Designing a minibinder for a Rhodanobacteraceae four helix bundle protein

Target sequence: MTFHLPPAVRLAETLARDIEQAVSKFHRAHRYTFGADLRADMWAVLTTANRAARKPSERAALLTRLVDQVDDLKQRLRLGQSLRQFNSFGQFEALMRSAINLGQQIGGWHRQHHPKGQDGRSHAAGQRAMTLSTRDTSMVEVNQ

Starting minibinder: DEEFKKFYEKLMNAVKLYEKDPDAFLKEVEKTLKDFGLSDVQRMLFIGGLKAMVEEGASKDEIKQAAKKIYQQVKNNYQ

In silico complex, binder last:
Amino acid sequence: MTFHLPPAVRLAETLARDIEQAVSKFHRAHRYTFGADLRADMWAVLTTANRAARKPSERAALLTRLVDQVDDLKQRLRLGQSLRQFNSFGQFEALMRSAINLGQQIGGWHRQHHPKGQDGRSHAAGQRAMTLSTRDTSMVEVNQ
Amino acid sequence: DEEFKKFYEKLMNAVKLYEKDPDAFLKEVEKTLKDFGLSDVQRMLFIGGLKAMVEEGASKDEIKQAAKKIYQQVKNNYQ
């Protein structure tokens, strides 16, 4: 029962499927333009996560890039909500919560591989135990 | 790289199908991506974008530029 696929990669795949389902239902005026941008952001996250899993010697640098890419994805999701592209606030909230969970997994993974300059919850145990307060996660303001 | 050159050529050949048969275009792109080794999820993201463009009546030039962008994104992933 040993899986070698990191949890962050599995989360990224699930989020990609959920984002594609959402984007396919965007209003026509946004589907090709904004929707394409959201798909591209998700592609970058998915592929960088997979590369980080496969390339130990590059992992720290790839995780640094991946953190930034997930932050960009979160900002794109917020813009999509402000454009009222999601089917409901609940759909937006579920996508954002998944992106936040992904960011937390990547952040913990990144701090384990980036010993210098990381502050606060840089210990692996602290990263795994870190949970967003209910109030903080309602607007998805997570570290970054 | 010889594989990326063939990949690009296959994508451009697929674009030639677009005006007469957009469904054949989408199928040929998906086959090209699969043969190159992209996973189901990776293909879903690219094909979803192209399908949206087809549904909006994108011009052949717009479709060609989208195919070139796909090529560049795939190339960047392998480098």

All structures and changes in binding described here are computational predictions, not measurements.

Step 1. What does L45D, in the binder's third helix, do to the starting design? Result: Predicted affinity decreases sharply. Leu45 rests against the target's Met42 and Trp43, whereas the aspartate variant has no reliable modelled placement. A charge is probably costly to bury against these nonpolar side chains. The starting design remains the parent, the best design so far.

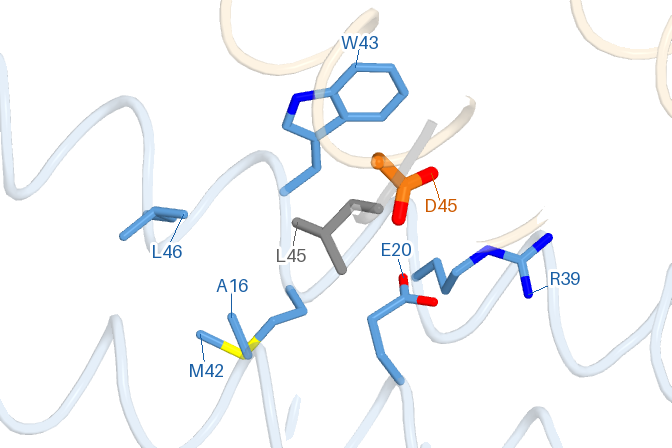
L45D near target Met42 and Trp43, with the old side chain gray, the new one orange and target residues blue. Here and below, any dashes link polar atoms that lie close in one sampled model; the text follows the consensus of the predictions, so the two can differ.

Step 2. How does G48E, further along that helix, compare? Result: It is a much poorer predicted binder and is dropped. The backbone of Gly48 hydrogen-bonds to the target's Arg39. Glutamate could in principle pair with arginine, but no dependable pose emerges, perhaps because this close approach leaves little room for a side chain.

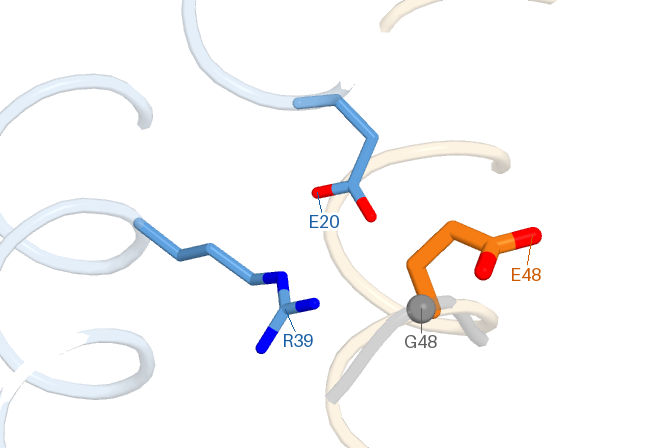
G48E with target Glu20 and Arg39.

Step 3. What about a positive charge, with L45K? Result: Predicted affinity falls steeply, so Leu45 stays. The lysine variant cannot be placed with confidence. The patch formed by target Met42 and Trp43 seems to disfavor either sign of charge.

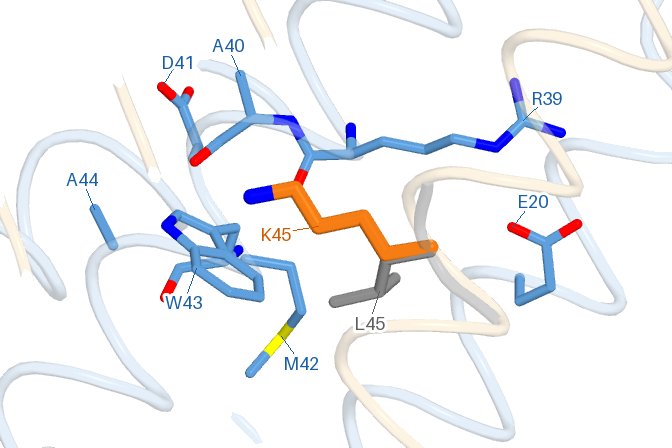
L45K laid onto the parent's pose, near target Arg39, Met42 and Trp43.

Step 4. What comes of E56D/N77Q, in helices 3 and 4? Result: Predicted affinity increases, and this becomes the parent. The shorter Asp56 keeps the salt bridge to target Arg28, adds one to Arg31 and lies against Tyr32. The longer Gln77 reaches target Trp43 and forms a backbone hydrogen bond to Arg51, where Asn77 touched Thr47. The binder's Gln42 and Tyr78 also gain contacts with Trp43. Since the swaps come together, neither can claim the gain alone.

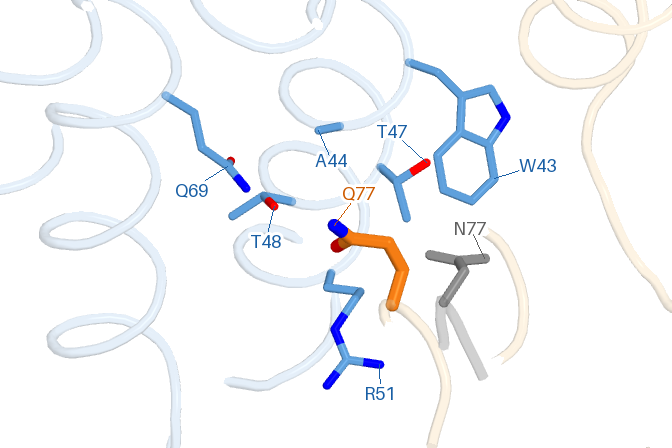
N77Q with target Trp43, Thr47, Thr48 and Arg51.

Step 5. How does F46N/V74I, also spanning helices 3 and 4, fare? Result: The pair gives a much poorer predicted binder and is discarded. Ile74 meets target Trp43 as valine did, but Asn46 only grazes the ring that Phe46 lay against. The binder's Gln42 also loses its contacts with Trp43, Leu46 and Thr47. Lost aromatic packing is a plausible cause, though the swaps are not separated.

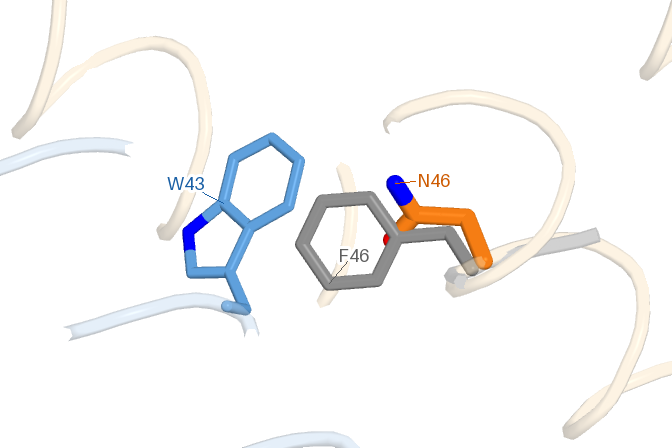
F46N with target Trp43.

Step 6. What is the effect of K60I, in helix 4? Result: The variant is a better predicted binder and takes over as parent. Neither lysine nor isoleucine makes lasting contact with the target here, so the contacts do not explain the gain.

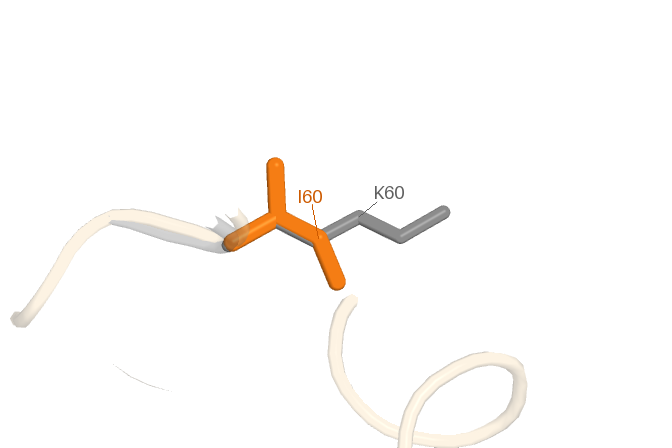
K60I, with the old binder laid onto the new pose and no target residue close enough to draw.

Step 7. And K69L, later in the same helix? Result: Predicted affinity decreases greatly, and Lys69 is retained. Lysine only brushes target Asn143, and leucine has no consistent partner. Elsewhere, the binder's Gln42 and Gln77 lose contacts with Trp43, and its Asp56 loses a hydrogen bond to Tyr32. The effect appears indirect.

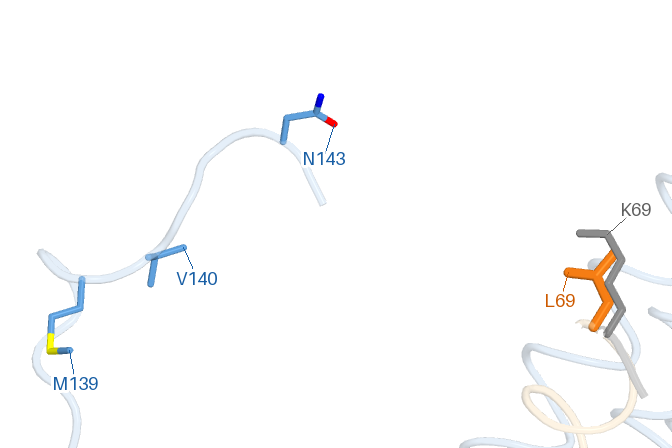
K69L near target Met139, Val140 and Asn143.

Step 8. What happens with F46E/E55F, both in helix 3? Result: This is a far poorer predicted binder, leaving the parent unchanged. Glu46 still touches target Trp43, and Phe55 skims Arg31 as glutamate did. However, the binder's Gln42 loses hydrogen bonds to Trp43 and Thr47, and its Gln77 leaves Trp43. A carboxylate may be a poor substitute for a ring beside tryptophan, but either swap could contribute.

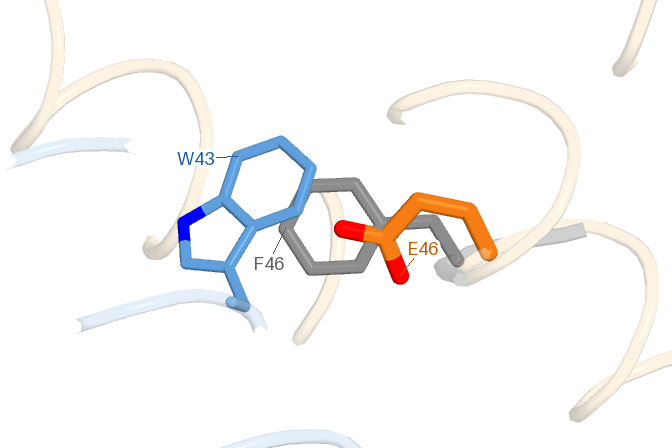
F46E with target Trp43.

Step 9. How does Q73M, in helix 4, change things? Result: Predicted affinity decreases, so the swap is set aside. Gln73 lies against target Trp43 and hydrogen-bonds to the backbone of Ala40. Methionine touches both but cannot donate that bond, and its flexible chain may not offer enough in return.

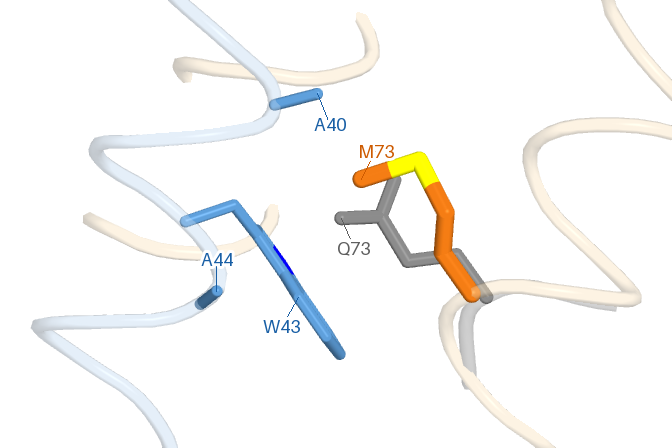
Q73M with target Ala40, Trp43 and Ala44.

Step 10. What does F46V do by itself? Result: It yields a poorer predicted binder, and Phe46 stays. Valine still contacts target Trp43, but the pose moves. The binder's Gln42 loses hydrogen bonds to Trp43 and Thr47, as does its Asp56 to Tyr32. Together with the asparagine and glutamate variants, this suggests that a broad aromatic ring helps seat the helix.

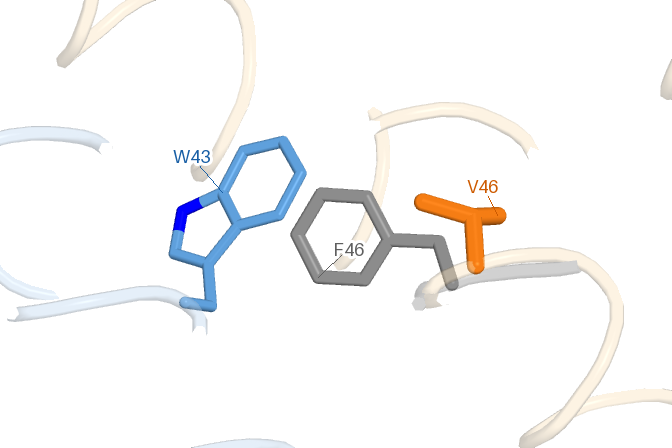
F46V with target Trp43.

Step 11. How does reversing a charge with K69E play out? Result: A large decrease in predicted affinity rules it out. The faint contact with target Asn143 disappears and the binder sits differently, its Gln42, Asp56 and Val74 losing contacts with Thr47, Tyr32 and Trp43 respectively. Both replacements remove a positive charge, which may matter, but the contacts give no clear reason for lysine's importance.

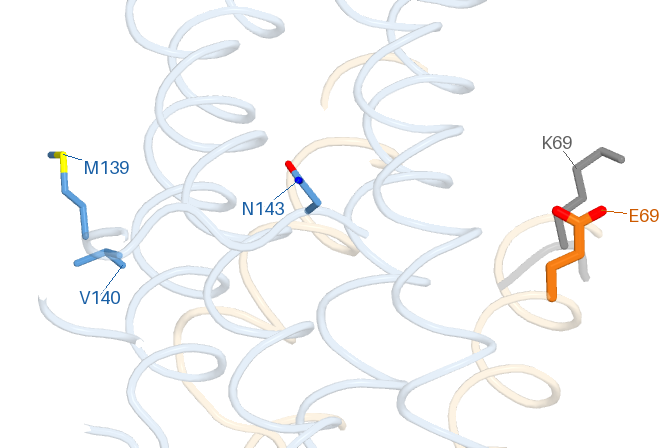
K69E near target Met139, Val140 and Asn143.

Step 12. What follows from Q42E, in helix 3? Result: Predicted affinity increases, making this the new parent. Glu42 keeps the backbone hydrogen bond to target Trp43 and the packing on Leu46. Its side chain now hydrogen-bonds to Asn50 instead of Thr47, which it lies against. The binder's Ala52 and Met53 gain contacts with Tyr32, and its Gln77 bonds to the backbone of Ala44. A carboxylate is a good acceptor for asparagine's amide, and this pairing may settle the whole interface.

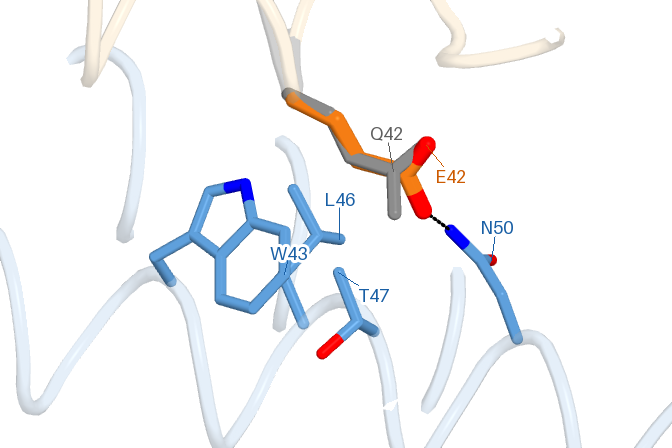
Q42E with target Trp43, Leu46, Thr47 and Asn50.

Step 13. What about Y78F, near the binder's C terminus? Result: A better predicted binder emerges and is carried forward. Tyr78 packs against target Trp43 alone in the parent, while Phe78 also meets Thr47 and Arg51. Without its hydroxyl, the ring may nestle more easily against threonine's methyl group and arginine's aliphatic stem.

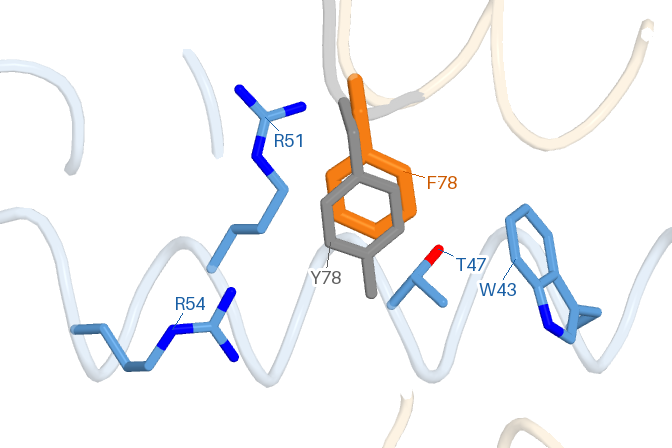
Y78F with target Trp43, Thr47, Arg51 and Arg54.

Step 14. How does Q73L compare with this parent? Result: Predicted affinity is essentially unchanged, and Gln73 is kept. Leucine gives up the hydrogen bond to the backbone of target Ala40 but still packs against Ala40 and Trp43. That bond therefore seems dispensable. Leucine's branched shape may compensate better than methionine did, although the parents differ.

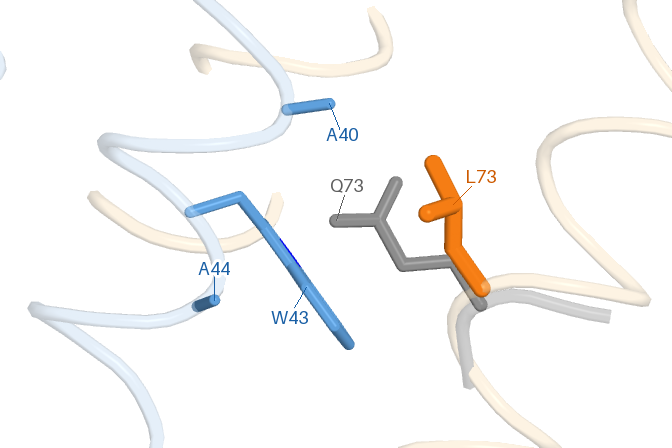
Q73L with target Ala40, Trp43 and Ala44.

Step 15. What does M44D bring to helix 3? Result: Predicted affinity decreases, and Met44 remains. Methionine stretches across target Ala16, Arg17 and Glu20, whereas aspartate only just reaches Glu20. The swap probably both sacrifices packing and brings like charges together, which a new contact between the binder's Val41 and Arg17 does not offset.

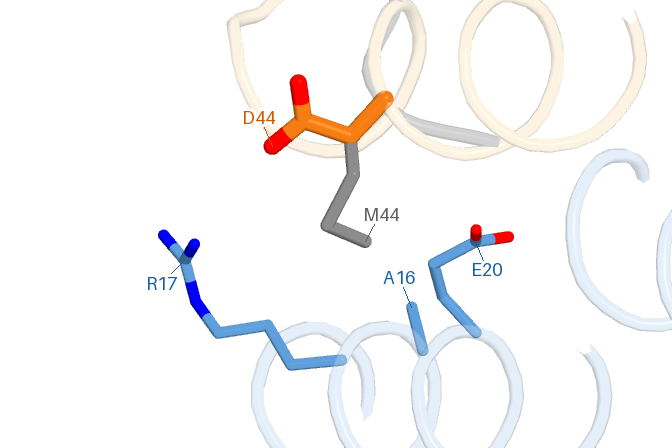
M44D with target Ala16, Arg17 and Glu20.

Step 16. What happens when D56E restores the starting residue? Result: The variant is a poorer predicted binder and is not adopted. Glu56 keeps the salt bridge to target Arg31 but loses the one to Arg28 and the hydrogen bond to Tyr32. The binder's Ala52 also parts from Tyr32, and its Met44 from Ala16. With the charge unchanged, aspartate's shorter reach appears to be what suits this site.

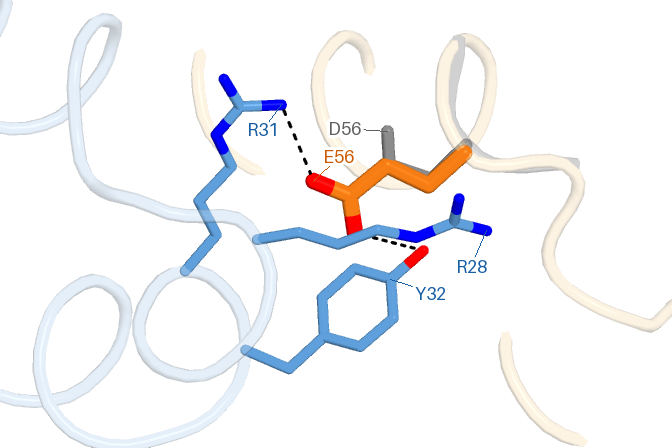
D56E with target Arg28, Arg31 and Tyr32, the old binder laid onto the new pose.

Step 17. What does L45R do in helix 3? Result: Predicted affinity drops heavily, and the parent stands. No trustworthy pose replaces leucine's packing against target Met42 and Trp43. Like aspartate and lysine, arginine presumably brings charge to a spot that needs a hydrocarbon.

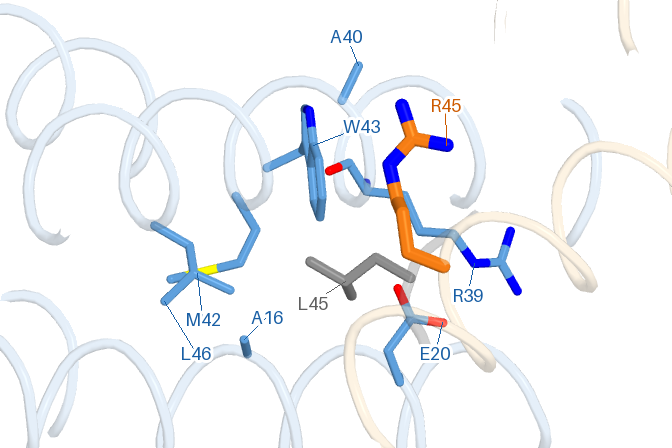
L45R near target Arg39, Met42, Trp43 and Leu46.

The best design overall is the one from step 13, carrying Q42E/E56D/K60I/N77Q/Y78F. It is a much better predicted binder than the start, with a confidently modelled interface.

Final sequence: DEEFKKFYEKLMNAVKLYEKDPDAFLKEVEKTLKDFGLSDVERMLFIGGLKAMVEDGASIDEIKQAAKKIYQQVKNQFQ

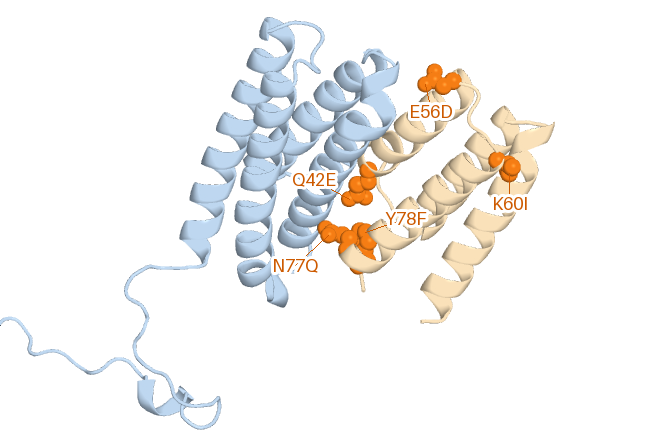
The final complex, with the target pale blue, the binder pale orange and side chains that differ from the start as orange spheres.

The predictions favor a largely nonpolar cluster around target Trp43, built from the binder's Leu38, Leu45, Phe46, Val74 and Phe78. Leucine is preferred to charged residues at 45, a ring to valine at 46, and phenylalanine to tyrosine at 78. Position 73 accepts glutamine or leucine more readily than methionine. Nearby, the binder's Met44 supplies a long, uncharged side chain across target Ala16, Arg17 and Glu20.

Around this core, the predictions favor well-placed polar groups: binder Glu42 facing target Asn50, and the short Asp56 among target Arg28, Arg31 and Tyr32. The binder's Gln77 hydrogen-bonds to target Thr47, Thr48 and Arg51, though it was never tested alone. Ile60 and Lys69 are also preferred, for reasons the contacts leave open. The changes to avoid, by these predictions, are charge at binder position 45, aspartate at 44, smaller or polar residues at 46, glutamate in place of Gly48 or Asp56, and leucine or glutamate at 69.